The target is a STAS-like domain-containing protein.

Target sequence: MKKIIVKDLIKSDSATSPEKAEPLYNALVESVNNEEKVSVDFSNLVTITTAFFNSSIGKLYSTYSADTLNKFIKLDGKTLTTLQFDKLKLVMQNAKSKLSENDIQEEID

Starting antibody Fv: VH: EVQLEESGGGLVTPGGSLRLSCAASGYYFNLFDLSWVRQTPEKRLEWVAFINFDGEKKSYPDTVKGRFTISRDDAKNTLYLQMSSLQSEDTAMYYCTREDMYLIDYWGRGTTLTVSS VL: QAVVTQESALTTSPGETVTLTCRSSTGAVTDSNYANWVQEKPDHLFTGLIGATNRRAAGVPVRFSGSLIGGKAALTITGAQTEDEAIYFCALLLSGQWVFGGGTKLTVL

Predicted complex (target, then binder):
């Protein structure tokens, strides 16, 4: 299983913006389209925002079903703090509502 | 839409074994904790097994500990309950449930286990 | 061996406000017991309504609210409707285990 280390991919320990999220989003889209299983490792990030999660992970729901994402993408929740994990879960549950990054940020930050 | 669908229930004799399955769809499976809850013929709800999102934490009440094993297969979006040494007191409708930060939000329609001679 | 106790039955009318309660034999119910409310309708249809005392599940009408009142968990239905006729179970996390109450049969006449 291919492994994406988010810190290395974005070359930063601050996963804070939609722009920083694009490399992760694009890598995940490529993996799903090629039917290749991938694991996402969030280790060693100082900050991860709901805007980052929404633009990298939540955005996938605009193209793919939850069942398709489950098949190819493993989000390694063990590499997240409790707060970061709760942010990810909120983003995943709200993904199809098309909430803006600011709306999600206000709700849980 | 979130769906949980249990299967594998049936009739077994005391001492027998059975495995229940729960097929999940409509949400990202590997971020959520899961449980099995049963409703007895007396209409009482009893929690019987818990597994956390990554499968490293499992817990059971004393009434089933050592006889029931919960497991999950994230690649198949499936939760399992392996039951052995079944007793008449295990007769119930078994429900798969999802937990989201201490909210038990989704329930399946259940599968029936009957333990009788 | 903790026991969770609910009213066995309550009757209300459409438009009325009704409150169901949930008591623990081990002491006062607090936010650390993460009180849940679950609705059962005919043919074994279970729906989670409230968790963590007052957090409403997605899609649950705003007329359902959760709170703590006098050391008990409470489910309040503000403006009850005929479709709210159901059995309501509470669950409390006690010593790391979910313990369900016996259920309250709510009749809406």
């Amino acid at each position: 299983m291919k492994k994406i280390i988010v810190k290395d991919l974005i070359k930063s320990d601050s996963a804070t913006s939609p722009e920083k999220a694009e490399p992760l989003y694009n890598a995940l889209v490529e993996s799903v389209n090629n039917e290749e299983k991938v694991s996402v490792d969030f280790s060693n990030l100082v900050t991860i925002t709901t805007a980052f999660f929404n633009s990298s992970i939540g955005k996938l729901y605009s193209t793919y079903s939850a069942d398709t994402l489950n098949k190819f993408i493993k989000l390694d929740g063990k590499t997240l703090t409790t707060l970061q994990f709760d942010k990810l879960k909120l983003v995943m549950q709200n993904a199809k509502s098309k909430l803006s990054e600011n709306d999600i940020q206000e709700e849980i930050d | 839409e979130v769906q949980l669908e249990e299967s594998g229930g049936g009739l077994v004799t005391p001492g027998g074994s059975l495995r229940l399955s729960c097929a999940a769809s409509g949400y990202y499976f590997n971020l959520f904790d899961l449980s099995w809850v049963r409703q007895t013929p007396e209409k009482r709800l009893e929690w019987v097994a818990f597994i956390n999102f990554d499968g490293e934490k499992k817990s059971y009440p004393d009434t089933v500990k050592g006889r029931f094993t919960i497991s999950r297969d994230d690649a198949k979006n499936t939760l399992y309950l392996q039951m052995s040494s079944l007793q008449s007191e295990d007769t119930a409708m078994y429900y798969c449930t999802r937990e989201d930060m201490y909210l038990i939000d989704y329930w399946g329609r259940g599968t029936t286990l009957t333990v009788s001679s | 061996q903790a026991v969770v106790t609910q009213e066995s039955a309550l009757t209300t009318s459409p438009g009325e406000t009704v409150t169901l309660t949930c008591r623990s034999s081990t002491g006062a119910v607090t936010d650390s017991n993460y009180a849940n409310w679950v609705q059962e309708k005919p043919d074994h249809l279970f729906t989670g309504l409230i968790g963590a005392t007052n957090r409403r599940a997605a899609g649950v009408p705003v007329r359902f609210s959760g709170s703590l009142i006098g050391g008990k968990a409470a489910l309040t239905i503000t403006g009850a409707q005929t479709e709210d006729e159901a059995i309501y179970f509470c669950a409390l996390l006690l010593s790391g285990q979910w313990v369900f109450g016996g259920g309250t049969k709510l009749t809406v006449l």

All structures and effects on binding described here are computed predictions, not measurements.

## Design 1

The replacement Y28F in the heavy chain (HC; each chain is numbered sequentially) reduces predicted binding. In the parent, the best design so far, Tyr28 of CDR-H1 lies against target Leu69, Asn70, Leu75 and Met92 and hydrogen-bonds to the backbone of Ile73 and Leu75. The variant cannot be placed reliably, but it lacks the hydroxyl that probably helps anchor this pose.

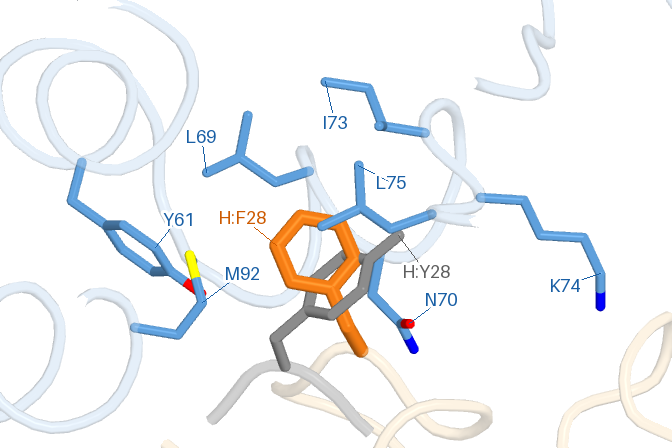
HC Y28F near target Leu69, Asn70, Ile73, Leu75 and Met92, with the old side chain gray, the new one orange and target residues blue. Here and below, any dashes link polar atoms that lie close in one sampled model; the description keeps to bonds found in a majority of the models.

## Design 2

With HC F53L/D100N, the modelled interface deteriorates. Phe53 in CDR-H2 normally rests on target Gly77 and Phe85, while Asp100 in CDR-H3 forms a salt bridge with target Lys89. The new pose is uncertain, and losing either the ring or the charge could be responsible.

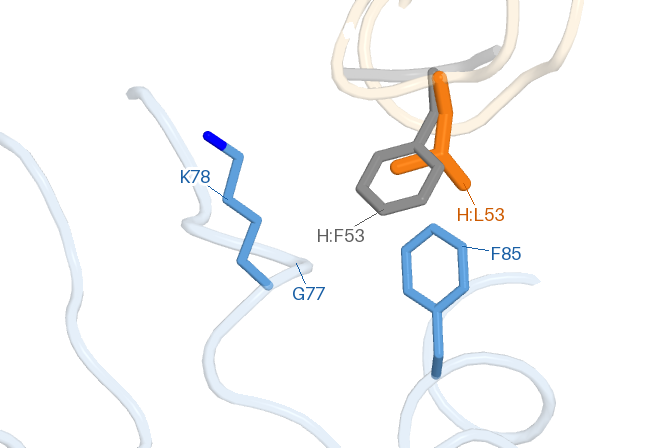
HC F53L laid onto the parent's pose, near target Gly77, Lys78 and Phe85.

## Design 3

HC F53M/D54E reduces predicted binding. In CDR-H2, a flexible chain replaces the ring, and Asp54, which lies against target Lys78, lengthens by a methylene. Either might disturb the fit, though no dependable pose shows how.

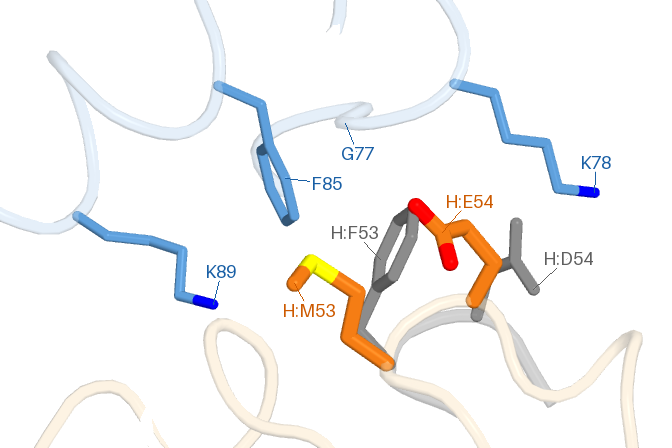
HC F53M/D54E laid onto the parent's pose, near target Gly77, Lys78, Phe85 and Lys89.

## Design 4

HC N30G/M101L improves the modelled interface and becomes the parent. Asn30 in CDR-H1 grazes target Asn70 and Ile73 through Leu75, whereas glycine brushes only Asn70. Met101 in CDR-H3 presses against target Asp86, whereas leucine only skims Asp86 and Lys89. These lighter contacts do not explain the gain, and neither replacement can be credited alone.

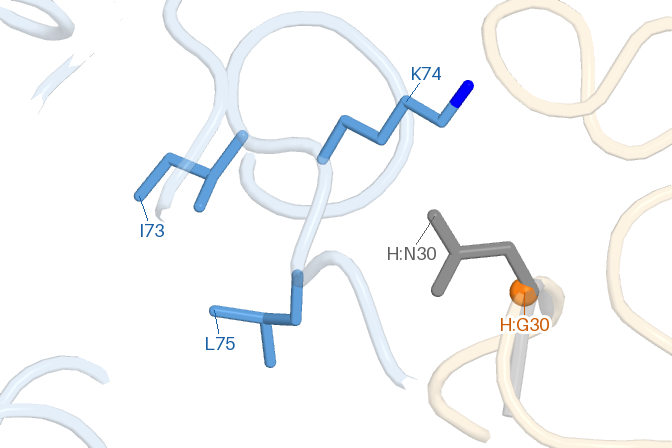
HC N30G beside target Ile73, Lys74 and Leu75.

## Design 5

When HC Y28F is combined with light-chain (LC) A57S, predicted binding is greatly reduced. LC Ala57 in CDR-L2 has no lasting contact with the target, so suspicion falls on the lost hydrogen bonds of HC Tyr28. The variant's pose is too uncertain to confirm this.

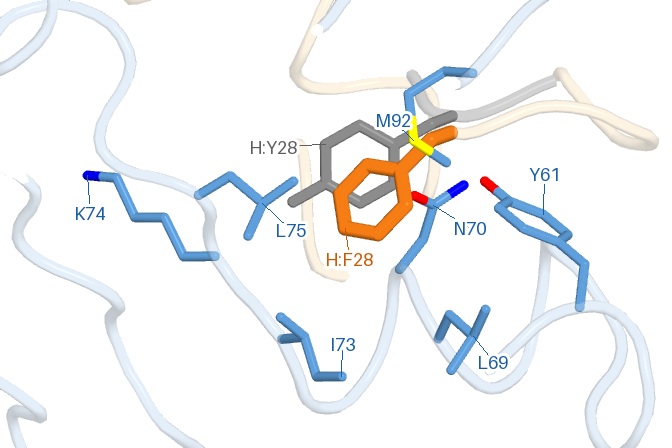
HC Y28F among target Leu69, Asn70, Ile73, Leu75 and Met92.

## Design 6

HC F53M/D54W makes the modelled interface deteriorate sharply. The parent's Phe53 contacts target Gly77, Lys78 and Phe85, and its Asp54 just reaches Lys78. Removing one ring and adding a bulkier one next door may spoil the fit of CDR-H2, but no reliable pose emerges.

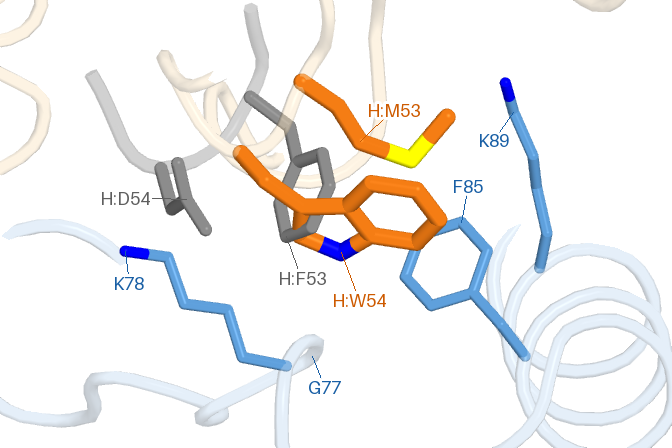
HC F53M/D54W near target Gly77, Lys78, Phe85 and Lys89.

## Design 7

On the present parent, HC Y28F alone greatly reduces predicted binding, so a loss like that of design 5 needs no LC replacement. The pose is again unresolved, which suggests that this parent relies on the hydroxyl's bonds to the backbone of target Ile73 and Leu75.

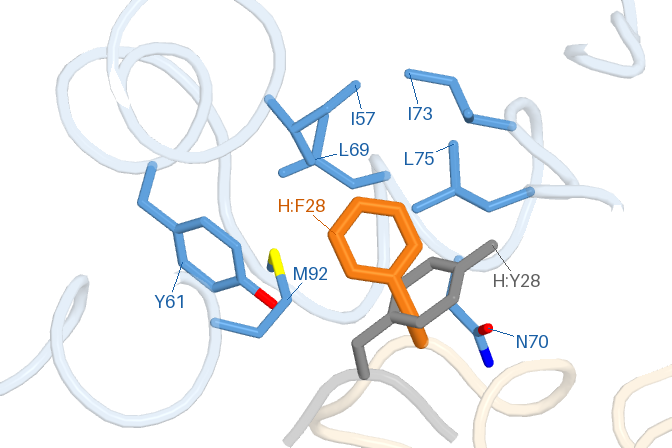
HC Y28F with target Tyr61, Leu69, Asn70, Ile73, Leu75 and Met92.

## Design 8

With LC S32A/L93R, predicted binding is greatly reduced. Neither Ser32 in CDR-L1 nor Leu93 in CDR-L3 steadily touches the target, and the variant has no trustworthy pose, so contacts offer no explanation.

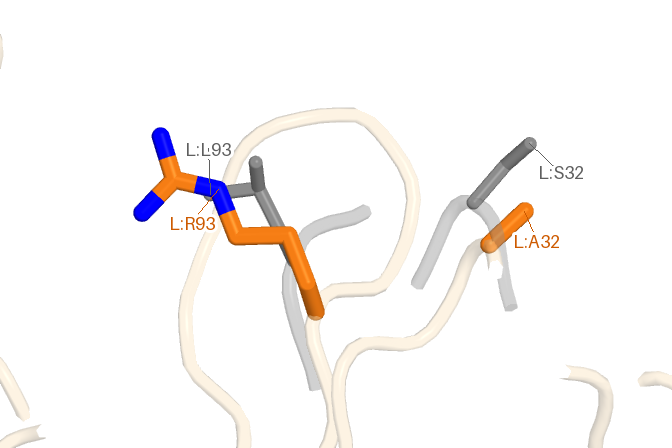
LC S32A/L93R, with no target residue close enough to be drawn.

## Design 9

HC Y28F/L101P greatly improves predicted binding, and both replacements are carried forward. The binder shifts its pose. Where Leu101 only skims the target, Pro101 sits against target Gly77, Lys78 and Phe85. HC Phe28 gives up the tyrosine's hydrogen bonds and nestles among target Tyr61, Leu69, Asn70 and Met92.

Elsewhere, HC Phe32 gains contact with target Phe85 and HC Asp33 forms a salt bridge with target Lys78, while HC Tyr27 and Phe29 lose their backbone hydrogen bonds to target Asn70. Only the proline distinguishes this design from design 7. Its ring restricts the backbone and may shape CDR-H3 for a pose in which the hydroxyl is dispensable. Whether Phe28 itself helps is unknown, since L101P is not tested alone.

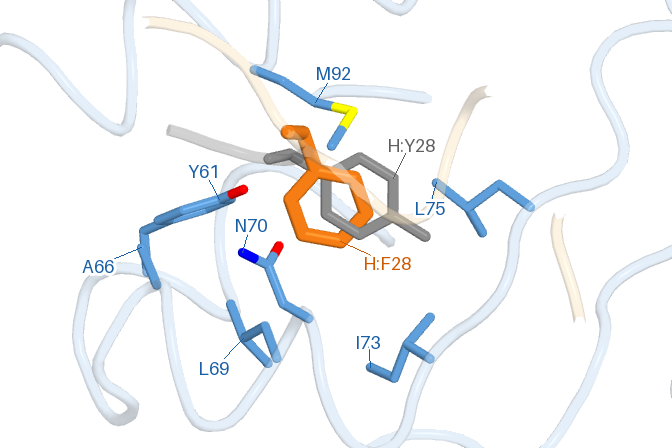
HC Y28F among target Tyr61, Leu69, Asn70, Leu75 and Met92.

## Design 10

With HC Y27F/D54N, the modelled interface deteriorates markedly. In the parent, Tyr27 of CDR-H1 grazes target Lys96, and HC Asp54 now lies against target Met1 and Lys74. Removing a negative charge beside a lysine may be costly, but the pose is uncertain and the two effects cannot be separated.

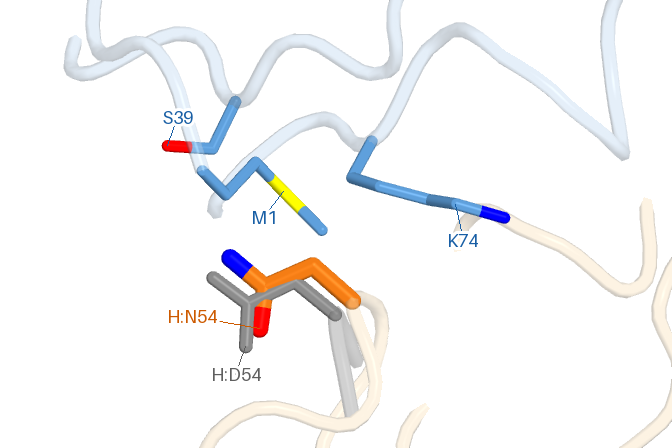
HC D54N laid onto the parent's pose, near target Met1, Ser39 and Lys74.

## Design 11

HC F53Y greatly reduces predicted binding. Phe53 fits against target Ser39, Lys74, Leu75 and Asp76, but tyrosine lies on Gly77 and Phe85, where the starting design has its ring. As the pose shifts, the salt bridge from HC Asp33 to target Lys78 breaks. The parent's site may have no room for an added hydroxyl.

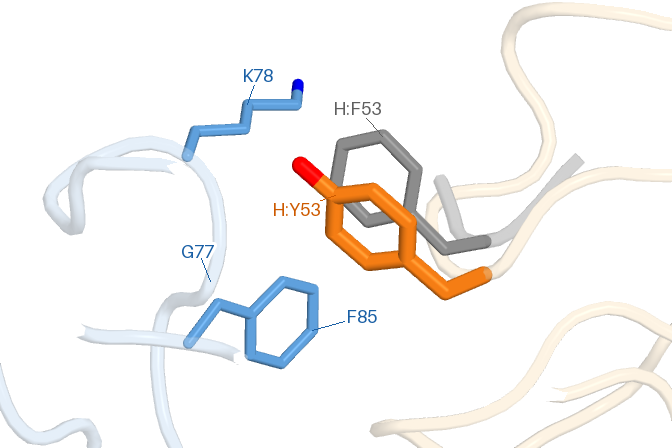
HC F53Y near target Gly77, Lys78 and Phe85, with the parent laid onto the new pose.

## Design 12

HC Y102L leaves predicted binding essentially unchanged, and the parent is kept. Tyr102 in CDR-H3 leans on target Lys78, whereas leucine makes no steady contact. HC Glu99 also loses its salt bridge to that lysine, but a new hydrogen bond between the backbones of HC Gly30 and target Leu75 may compensate.

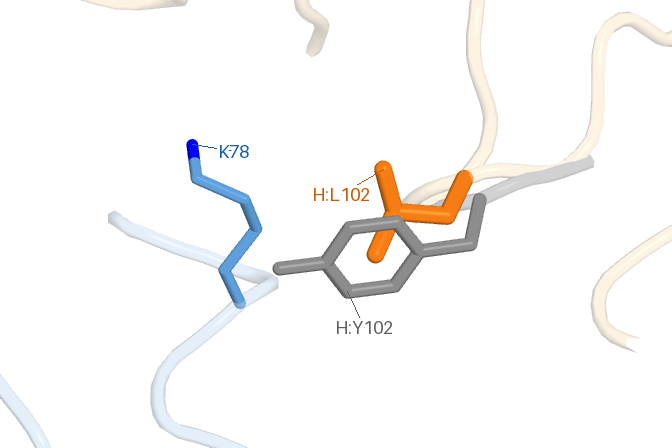
HC Y102L beside target Lys78.

## Design 13

After HC P101K, predicted binding is greatly reduced. The lysine forms a salt bridge with target Asp86 in place of proline's contacts with Gly77, Lys78 and Phe85. The pose shifts, parting HC Phe32 from target Phe85 and Lys89 and breaking the bridge from HC Asp33 to target Lys78. The new ion pair apparently cannot repay these losses.

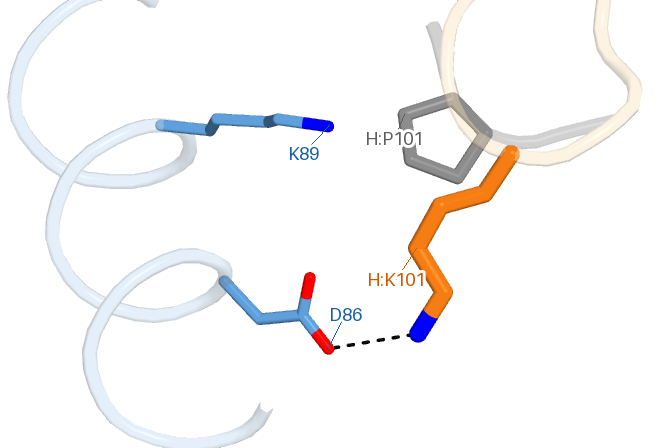
HC P101K near target Asp86 and Lys89, with the parent laid onto the new pose.

## Design 14

With HC G30E/L31V, predicted binding is about the same, so the parent stays. In CDR-H1, Glu30 settles against target Asn70 and Met92, where glycine makes only glancing contacts, and Val31 keeps leucine's contacts with target Leu75, Phe85 and Met92. HC framework Asn77 loses its hydrogen bond to target Asn70, perhaps offsetting the added packing.

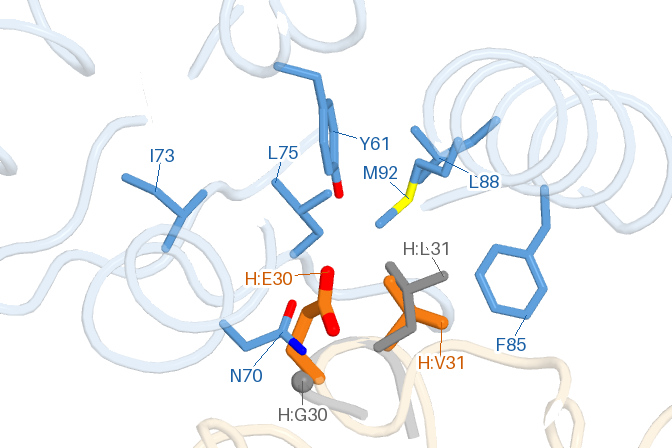
HC G30E/L31V near target Asn70, Leu75, Phe85 and Met92.

## Design 15

HC F29M improves the modelled interface and is carried forward. Both side chains at this CDR-H1 position merely brush target Asn70, so the benefit is probably indirect, through a resettling of the loop. HC Phe28 trades target Tyr61 for Ile73 and Leu75, and the backbones of HC Gly30 and target Leu75 become hydrogen-bonded, although HC Leu31 loses touch with target Met92.

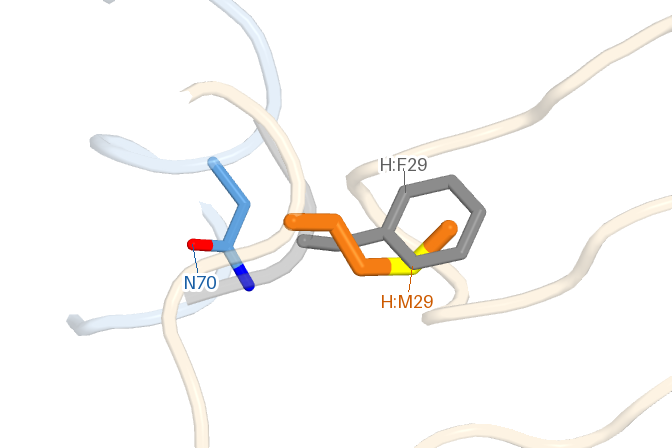
HC F29M beside target Asn70.

## Design 16

Repeated on the new parent, HC P101K greatly reduces predicted binding. Lysine again pairs with target Asp86 in a shifted pose. The proline's contacts disappear, as do those of HC Gly30 and Leu31 with target Leu75 and of HC Phe32 with target Phe85. This supports the inference that proline sustains the wider interface.

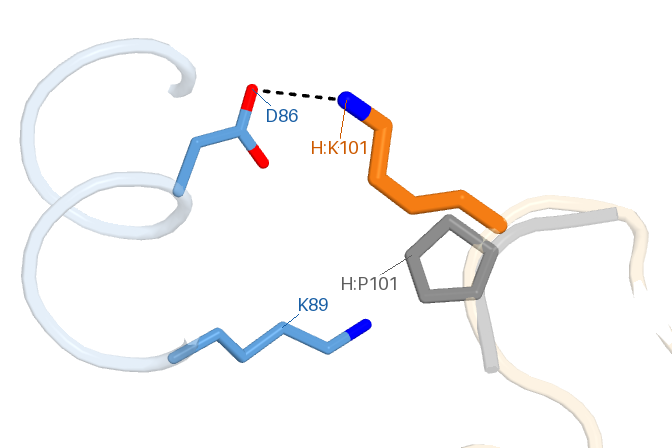
HC P101K beside target Asp86 and Lys89, with the parent laid onto the new pose.

## Design 17

With HC D33Y, the modelled interface deteriorates severely. Asp33 in CDR-H1 forms a salt bridge with target Lys78, whereas tyrosine lies along that lysine and hydrogen-bonds to target Asp76. HC Leu31 also loses contact with target Leu88. Neutral contacts seem a poor substitute for the charge pair.

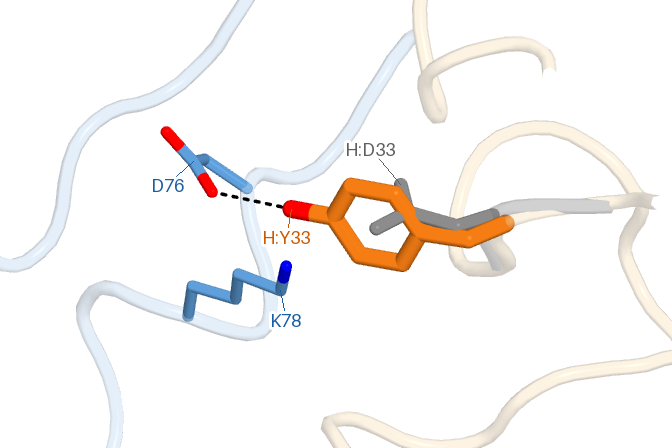
HC D33Y beside target Asp76 and Lys78.

## What the predictions favor

Design 15 is the best overall. It carries HC Y28F/F29M/N30G/M101P, and its predicted binding is greatly improved over the start.

Final sequence: VH: EVQLEESGGGLVTPGGSLRLSCAASGYFMGLFDLSWVRQTPEKRLEWVAFINFDGEKKSYPDTVKGRFTISRDDAKNTLYLQMSSLQSEDTAMYYCTREDPYLIDYWGRGTTLTVSS VL: QAVVTQESALTTSPGETVTLTCRSSTGAVTDSNYANWVQEKPDHLFTGLIGATNRRAAGVPVRFSGSLIGGKAALTITGAQTEDEAIYFCALLLSGQWVFGGGTKLTVL

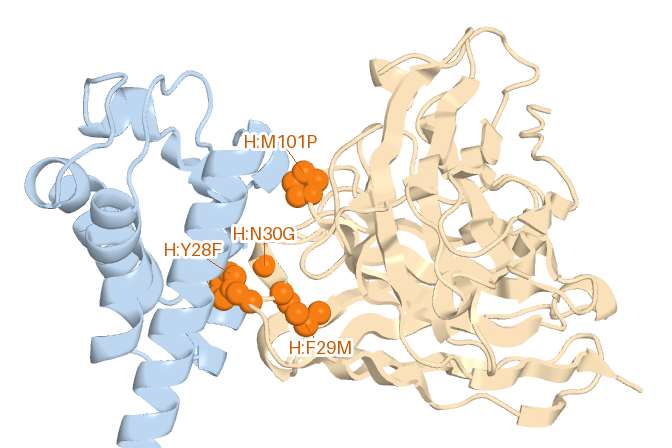
The final complex, with the target pale blue, the binder pale orange and side chains that differ from the start as orange spheres.

The predictions favor an interface led by the HC, with nonpolar side chains around target Leu75, Phe85 and Met92. HC Phe28, Leu31, Phe32 and Phe53 cover this surface, and HC Pro101 appears to set the pose. Phenylalanine at HC 28 is favored only alongside that proline, and methionine at HC 29 seems to help indirectly. Acidic side chains meet the surrounding lysines: HC Asp33 pairs with target Lys78, HC Asp100 with target Lys89, and HC framework Asp74 with target Lys74, although only Asp33 is tested alone.

There is some latitude at HC 30, 31 and 102, where G30E/L31V and Y102L are tolerated. The replacements to avoid are lysine at HC 101 and tyrosine at HC 33 or 53, even though each makes new contacts. At those positions, predicted binding is best served by a rigid proline at 101, a carboxylate at 33 and a plain phenyl ring at 53.